Interviewer: The target is an extradiol ring-cleavage dioxygenase LigAB LigA subunit domain-containing protein from Alphaproteobacteria.

Target sequence: MTDYWLNKLIFELQGPDGKDQWSNDRANVIARYPLLPEVKEALLQDDIGTLLPLMNPYLMRFFLLLLGHDDQQSIALLEKFQTDNDRERLNG

Starting nanobody, numbered sequentially: DVQLQESGGGSVQAGGSLTLSCTASGLTSSEYYSGWYRQAPGKERELIATIDDDGSTFYKDSVQGRFIITRDNTGDNTKSTVTLQMNRLKPEDTAVYYCNTIFYDTMEETWGQGTRVTVSS

Computed backbone of the complex, before any changes:
């Protein structure tokens, strides 16, 4: 379910250097990891619908903060996402 | 309500080991995630390790290979213990360490009050 390299990419972007790199040179950050083509494209397009199911909740929250939401907004978006994508995706 | 109790902090010399524990009570489901954060003086709080509800783990590179997060449910969905084994400690690991849980369904999180770890050179 979770994508290892996507989660590592997001995990390592914590802190001011990571946010600056993502804001200024996202393509270079993406190139450092052996990501699947679909994941790379989703990262370039801010396709949260494709990306969030591949992340653990801690990284989901950080990713939304990286995109510019504050903590409160990120929690609200994730609650809505989880409601729309309920446990049926994990019915196995 | 979910409540977290942290323990195991203290002072240790560089190269030493400490084991932090986070006991959660009042859990209503096994579908939750746990993480450890730390905050050094004058720094922002950072996520250093997570463990998913299926046991998958992720670590920040600065602790990868030295810290081990584990989770032990007692078979009772109302209680669990998450452990952070910290080995080969360095002075830069000095911080207040916080455990955290997030329930997948609600994304609500609970924080512990923190436990201080001091690593002297």
């Amino acid at each position: 379910m979770t994508d290892y390299w996507l989660n590592k990419l997001i995990f390592e972007l914590q802190g001011p250097d990571g946010k600056d790199q993502w804001s200024n040179d996202r393509a270079n950050v993406i190139a450092r990891y052996p990501l699947l083509p679909e994941v790379k494209e989703a990262l370039l397009q801010d396709d949260i619908g494709t990306l969030l199911p591949l992340m653990n909740p801690y990284l989901m929250r950080f990713f939304l903060l990286l995109l510019g939401h504050d903590d409160q907004q990120s929690i609200a978006l994730l609650e809505k996402f989880q409601t729309d994508n309920d446990r049926e995706r994990l019915n196995g | 309500d979910v409540q977290l109790q942290e323990s195991g902090g203290g002072s240790v010399q560089a190269g030493g080991s400490l084991t932090l524990s986070c006991t959660a009570s009042g859990l209503t489901s096994s579908e939750y995630y746990s993480g450890w954060y730390r905050q050094a003086p004058g720094k922002e709080r950072e996520l250093i390790a997570t463990i998913d509800d299926d046991g998958s783990t992720f670590y920040k590179d600065s602790v990868q290979g030295r810290f081990i997060i584990t989770r032990d449910n007692t078979g009772d969905n109302t209680k669990s213990t998450v452990t952070l084994q910290m080995n080969r400690l360095k002075p830069e690991d000095t911080a207040v360490y916080y455990c955290n849980t997030i329930f997948y369904d609600t994304m609500e999180e609970t924080w512990g009050q923190g436990t201080r770890v001091t690593v002297s050179s």

Designer: Every structure and binding outcome here is predicted rather than measured.

Interviewer: In the binder, CDR2's F58 rests against target Y4, N7 and F11, and CDR3's Y104 against target R89. Does F58L together with Y104A, written F58->L/Y104->A, strengthen binding?

Designer: Yes, predicted binding strengthens, and this becomes the template. L58 keeps those partners and adds target K8, A104 only grazes target Q82, and binder K60 reaches target Q14. Leucine may fit the helix surface better, though either substitution could be responsible.

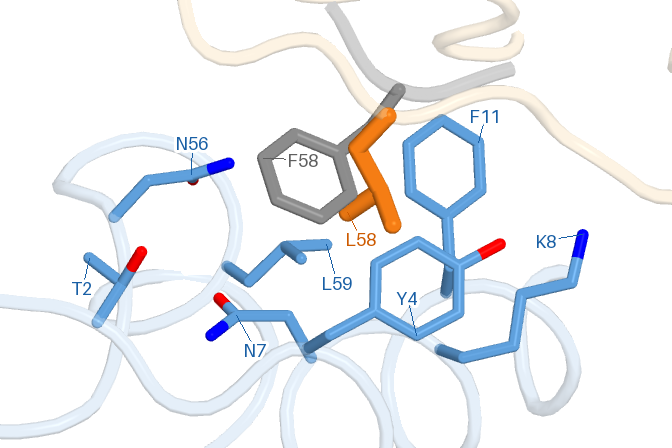
F58->L beside target Y4, N7, K8 and F11, with the old side chain gray, the new orange and target residues blue. Dashes in these pictures mark polar contacts in a single prediction; only those that persist from model to model count as bonds in the text.

Interviewer: Rate Y33->I/T57->K/L58->F. CDR1's Y33 lies on target N56, P57 and Y58, T57 brushes target Y4, and L58 covers that helix.

Designer: Very harmful, most likely: no reliable complex is predicted. The starting binder accommodates phenylalanine at 58, so I suspect the lost ring at 33 or the added lysine.

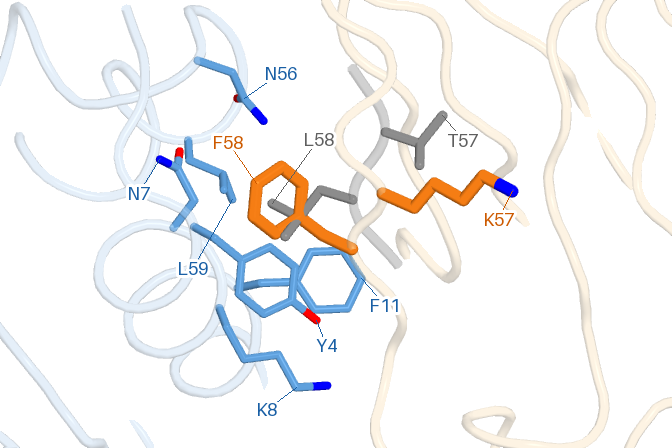
L58->F and T57->K near target Y4, N7, K8 and F11.

Interviewer: Is binding impaired by L58->A, shortening the side chain on target Y4, N7, K8 and F11?

Designer: Yes, severely in the prediction, which finds no convincing pose. A methyl group is probably too small to cover this patch.

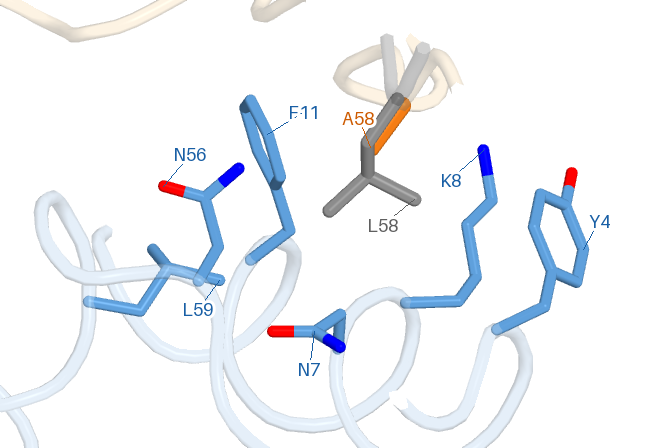
L58->A facing target Y4, N7, K8 and F11.

Interviewer: Binder G35, Y59 and D105 form backbone hydrogen bonds with target Y58, K8 and Q82, respectively. Can G35->T/Y59->V/D105->G out-bind the template?

Designer: No, it is predicted to fall short. V59 keeps its bond, but T35 and G105 lose theirs. Binder T50 also stops packing against target Y58, and binder K60 leaves target Q14. A side chain at 35 may crowd the target's tyrosine.

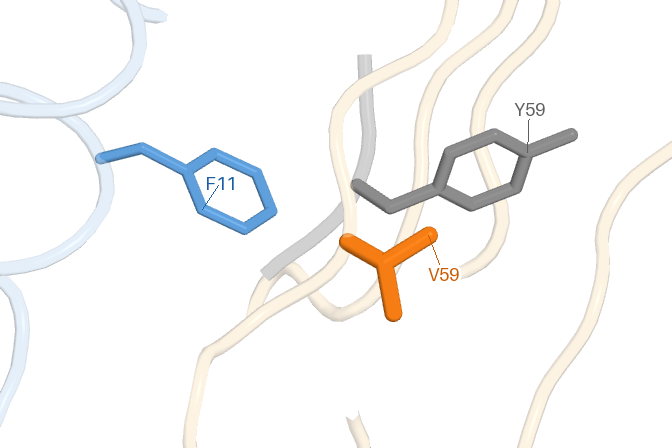
Y59->V near target F11.

Interviewer: Is Y33->W/S34->Q/N100->D favourable? All touch target Y58: Y33 and CDR3's N100 through packing and hydrogen bonds, S34 only lightly.

Designer: The prediction is neutral, so the template stays. W33 keeps tyrosine's contacts and adds target T2, Q34 remains peripheral, and D100 preserves the hydrogen bonds. A ring for a ring, and aspartate for the similarly shaped asparagine, seem to conserve the fit.

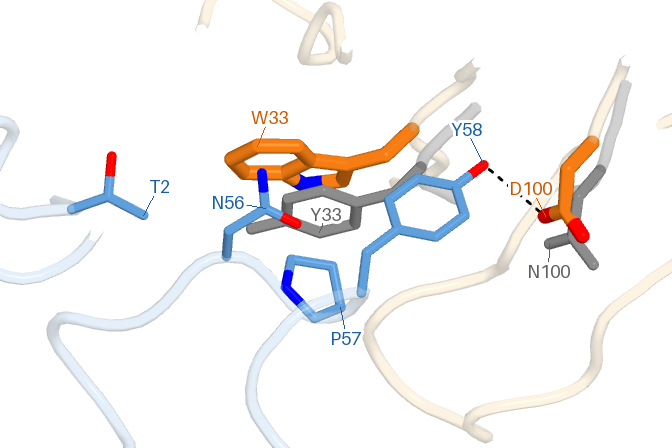
Y33->W and N100->D with target T2, N56, P57 and Y58.

Interviewer: Does L58->Y/N100->I/I102->V strengthen binding? L58 sits on the target's F11 helix, N100 bonds to target Y58, and I102 lies against target P57 and Y58.

Designer: No, predicted binding gets far weaker, without a dependable pose. Isoleucine cannot make asparagine's side-chain hydrogen bonds, tyrosine adds bulk and valine offers less surface. Any of these could contribute.

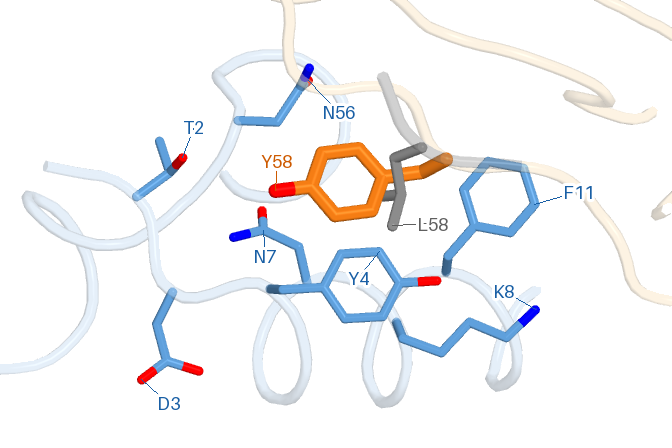
L58->Y beside target Y4, N7, K8 and F11.

Interviewer: Rate Y33->M/G35->S/Y59->K. Y33 and G35 make backbone hydrogen bonds with target Y58, and binder Y59 with target K8.

Designer: Strongly harmful, most likely, as the binder cannot be placed with confidence. Removing the ring at 33 while filling the space at 35 might disrupt the seat for target Y58, but the lysine could matter too.

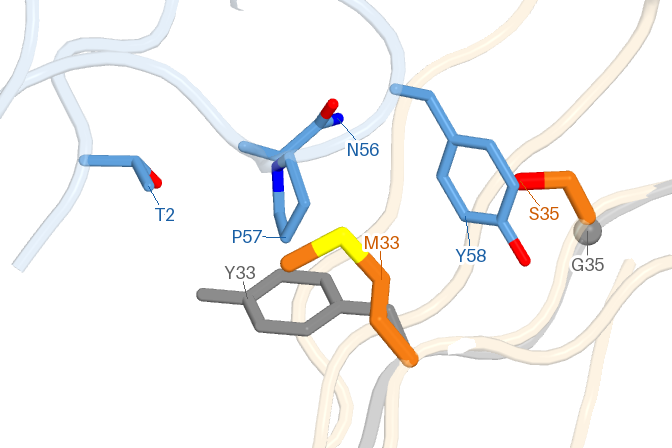
Y33->M and G35->S, laid onto the template's pose, near target N56, P57 and Y58.

Interviewer: Is binding impaired by Y33->K alone, replacing the ring on target N56, P57 and Y58?

Designer: Yes, predicted binding is impaired. K33 keeps the backbone bond and touches target P57 and Y58, but loses N56, while binder M107 loses target R61. A thin, flexible chain probably covers this surface less well than a ring.

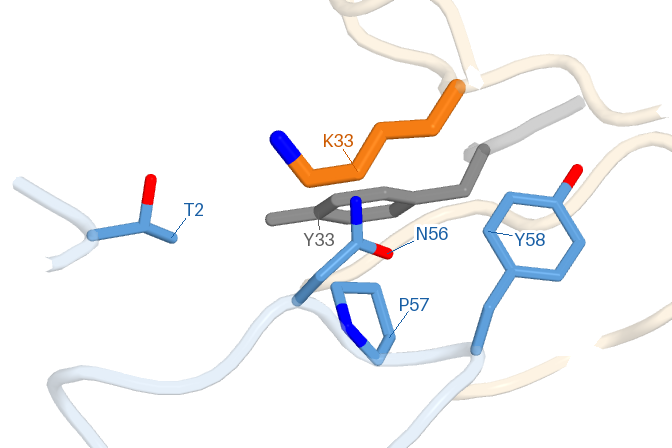
Y33->K with target N56, P57 and Y58.

Interviewer: In CDR3, D105 has a backbone bond with target Q82, M107 touches target P57, R61 and L78, and E109 forms a salt bridge with R61. Can D105->G/M107->F/E109->M out-bind the template?

Designer: Yes, it is predicted to, and we carry it forward. F107 nestles against target P57, M60, L78 and Q82, with a backbone bond to R61. M109 lies along target Y58 and R61, and G105 makes only glancing contact. Broader nonpolar packing plausibly outweighs the lost salt bridge, though no substitution is isolated.

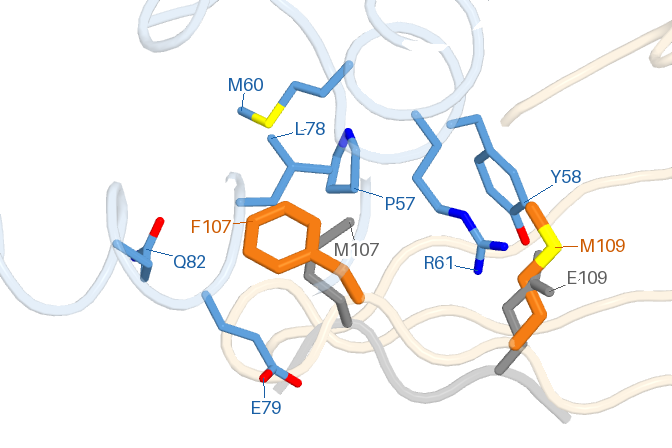
M107->F and E109->M among target P57, Y58, M60, R61 and L78.

Interviewer: CDR2's T50 hydrogen-bonds to target N56 and leans on target Y58. Is T50->V favourable?

Designer: No, it is predicted to be unfavourable. Valine keeps the packing but loses the hydrogen bond. Since the two side chains are nearly the same shape, the hydroxyl is probably what matters.

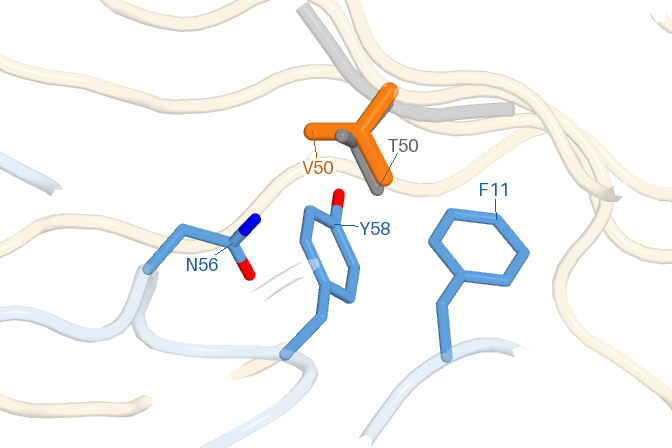
T50->V near target F11, N56 and Y58.

Interviewer: CDR3's E108 sits close to target E79. Does E108->K strengthen binding?

Designer: Yes, computed binding improves, giving a new template. K108 merely skims target R61 and forms no salt bridge, so the gain probably comes from removing repulsion between neighbouring negative charges.

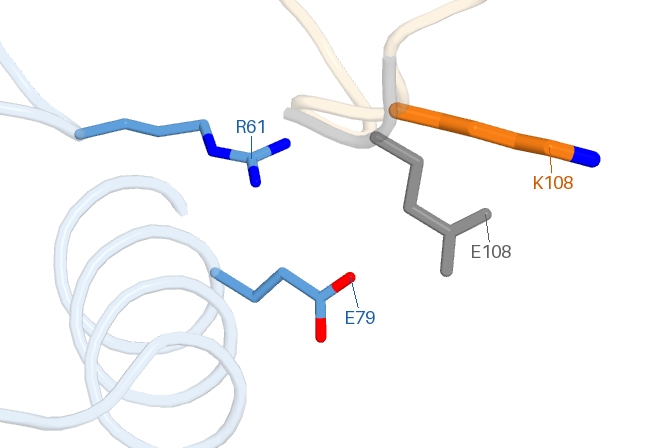
E108->K near target R61 and E79.

Interviewer: Rate I102->H/T106->S/F107->Y. I102 meets target P57 and Y58, T106 brushes target I75 and E79, and F107 occupies the patch around target M60 and L78.

Designer: Harmful, most likely. H102 keeps its partners and S106 loses contact. Y107 adds target I75 and E79 but gives up Q82, and binder L47 gains target L59. These contacts don't clearly explain the decline, though more polar side chains may suit this greasy surface poorly.

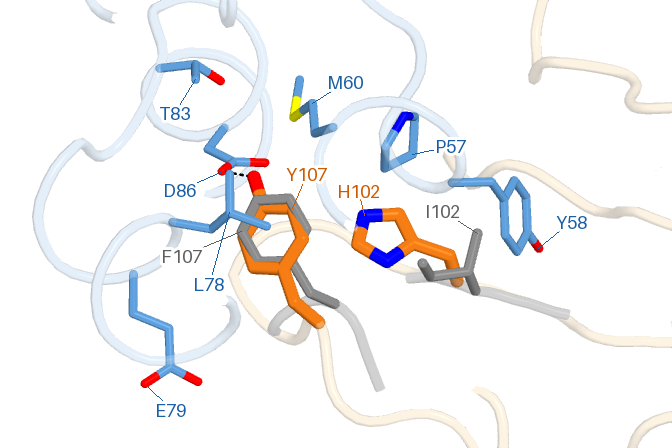
F107->Y and I102->H with target P57, Y58, M60, L78 and E79.

Interviewer: Neither E31 in CDR1 nor S56 in CDR2 steadily touches the target. Is binding impaired by E31->I/S56->D?

Designer: Yes, modelled binding weakens. The new residues make no steady contact either, so the interface offers no explanation.

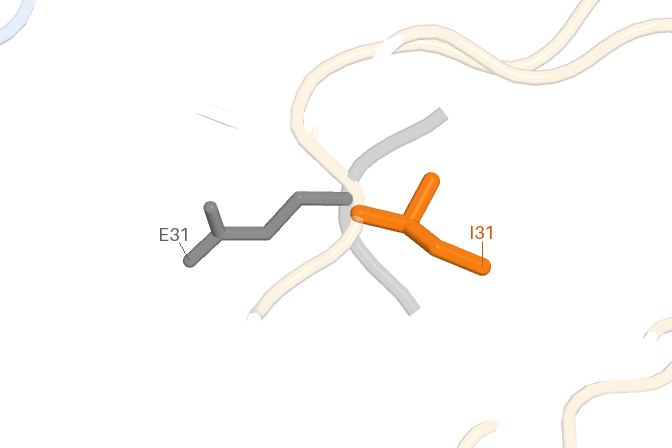
E31->I, with no target residue close enough to draw.

Interviewer: Binder S34 grazes target Y58, while S56 and F103 have no lasting target contact. Can S34->M/S56->D/F103->D out-bind the template?

Designer: Yes, by prediction it can, and it takes over as template. M34 still only grazes target Y58 and neither aspartate engages the target, but binder F107 now also packs against target R61. An indirect effect on loop shape is possible. S56->D appears in the previous, weaker design too, so it doesn't decide the outcome alone.

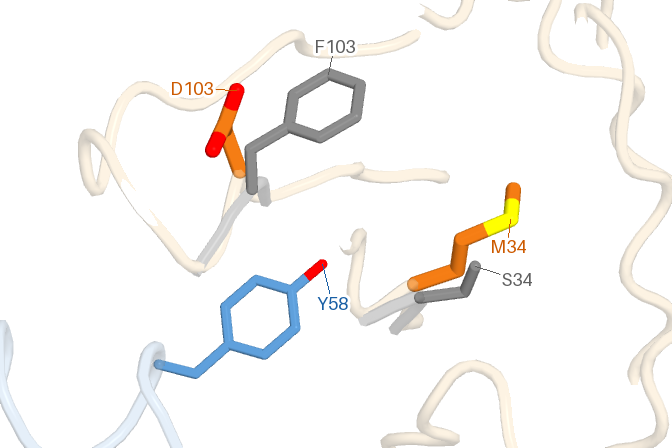
S34->M and F103->D, with target Y58.

Interviewer: Is G35->N/N100->D favourable? Both original residues hydrogen-bond to target Y58, and N100 also packs against it.

Designer: No, the prediction is strongly unfavourable. N35 hardly touches the target, D100 disengages, and binder Y33 and T50 lose their hold on target Y58. Since D100 is tolerated in an earlier combination, crowding by asparagine at 35 is the likelier cause.

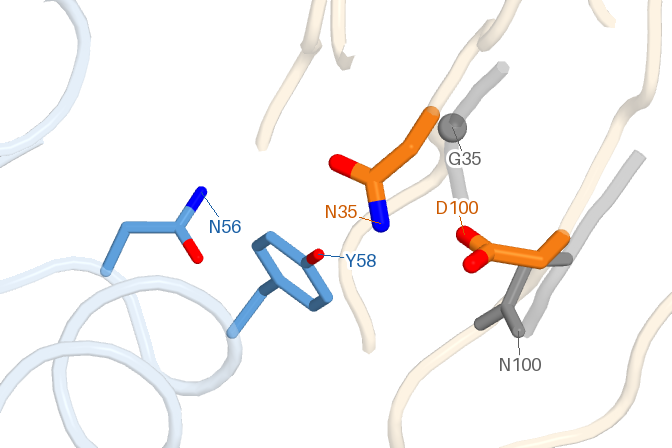
N100->D and G35->N beside target N56 and Y58.

Interviewer: N100 bonds to target Y58, and M109 rests on target Y58 and R61. Does N100->Y/M109->E strengthen binding?

Designer: No, predicted binding gets much weaker. E109 restores the salt bridge to target R61, but Y100 touches target Y58 without hydrogen bonding. Binder Y33 and G35 lose their bonds to that residue, and T50 its bond to target N56. Earlier templates keep this network with E109, so the bulky tyrosine probably disrupts it.

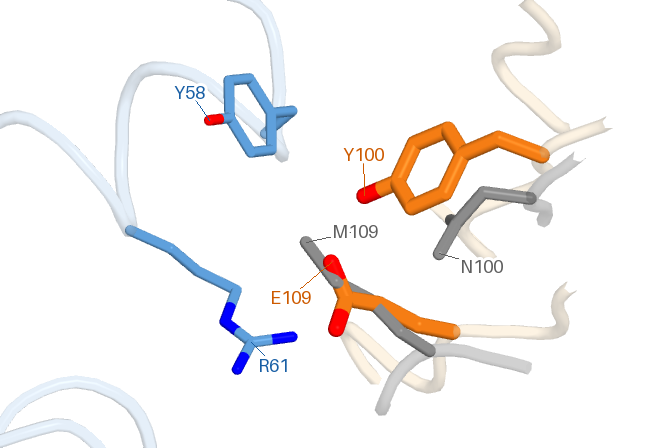
M109->E and N100->Y with target Y58 and R61.

Interviewer: Rate Y33->W by itself, at the position covering target N56, P57 and Y58.

Designer: Neutral, most likely, so the template keeps tyrosine. Tryptophan reproduces the packing and the backbone bond. Either aromatic ring seems sufficient, and the extra size brings no evident gain.

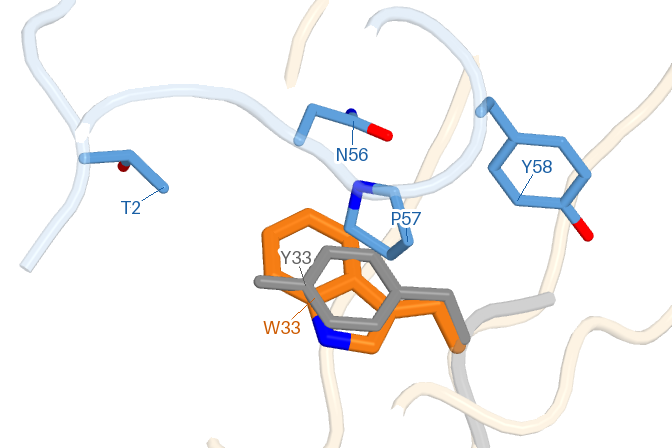
Y33->W with target T2, N56, P57 and Y58.

Interviewer: Is binding impaired by L58->F/F107->H? L58 contacts target Y4, N7, K8 and F11, and F107 contacts target P57, M60, R61 and L78.

Designer: Yes, heavily, according to the prediction. F58 retains leucine's partners. H107 keeps the backbone bond and touches target L78 and E79, but stops packing against P57, M60 and R61. That points to histidine as a poor match for the hydrophobic patch, although F58 may contribute.

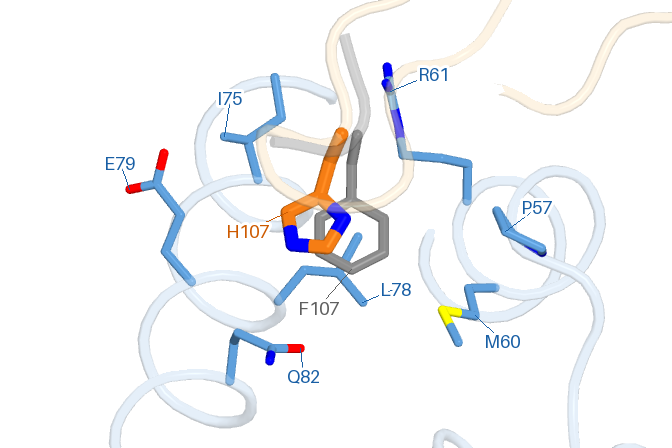
F107->H among target P57, M60, R61, L78 and E79.

Interviewer: Y33 covers target N56 through Y58, binder Y59 has a backbone bond with target K8, and A104 skims target P57 and Q82. Can Y33->N/Y59->I/A104->Y out-bind the template?

Designer: No, it is predicted to fall far short, with no trustworthy pose. Losing the ring at 33 fits the earlier declines, but the other substitutions cannot be cleared.

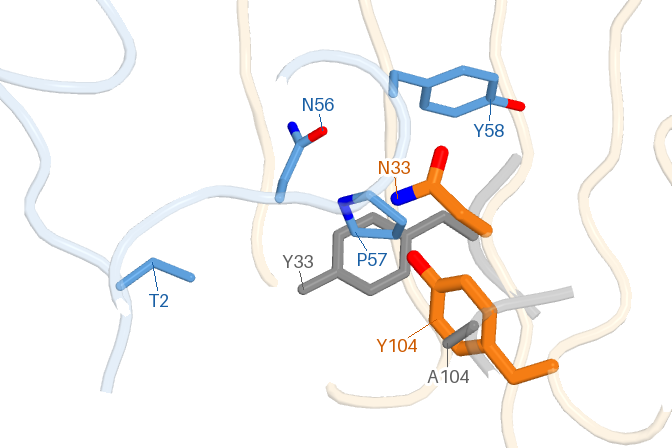
Y33->N and A104->Y, laid onto the template's pose, near target N56, P57 and Y58.

Interviewer: Which design is best overall?

Designer: The one carrying S34->M/S56->D/F58->L/F103->D/Y104->A/D105->G/M107->F/E108->K/E109->M. It is predicted to bind far better than the starting nanobody, with a confidently modelled interface.

Final sequence: DVQLQESGGGSVQAGGSLTLSCTASGLTSSEYYMGWYRQAPGKERELIATIDDDGDTLYKDSVQGRFIITRDNTGDNTKSTVTLQMNRLKPEDTAVYYCNTIDAGTFKMTWGQGTRVTVSS

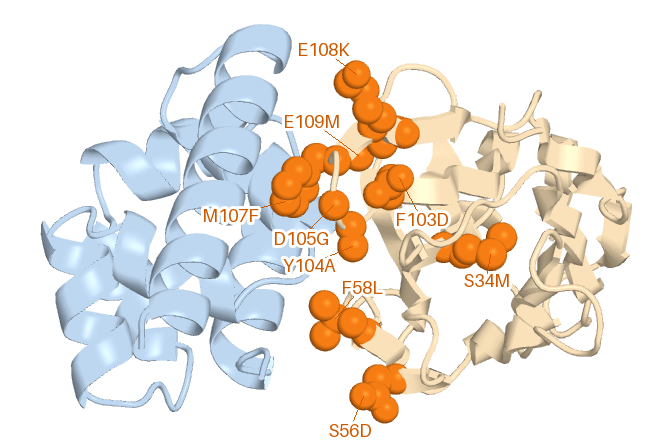
The final complex, with the target pale blue, the binder pale orange and side chains differing from the start as orange spheres.

Interviewer: What does this target want from a binder?

Designer: The predictions favor a close fit around target Y58 and neighbouring N56 and P57. On the binder, that means an aromatic ring at 33, glycine at 35, threonine's hydroxyl at 50 and a compact hydrogen-bonding residue such as asparagine at 100, supported by Y37, L47 and I102.

Against the target's helix bearing Y4, K8 and F11, they favor leucine at binder 58. Nearby, framework K60 and D61 form salt bridges with target E12 and K8, respectively, though neither is varied here. For target P57, M60, R61 and L78, the preferred combination is binder F107 with M109, plus lysine rather than glutamate at 108, near target E79.

Avoid alanine at binder 58, lysine at 33 and valine at 50. On evidence from combined substitutions, also avoid other non-aromatic residues at 33, any side chain at 35, bulk at 100 and polar rings at 107.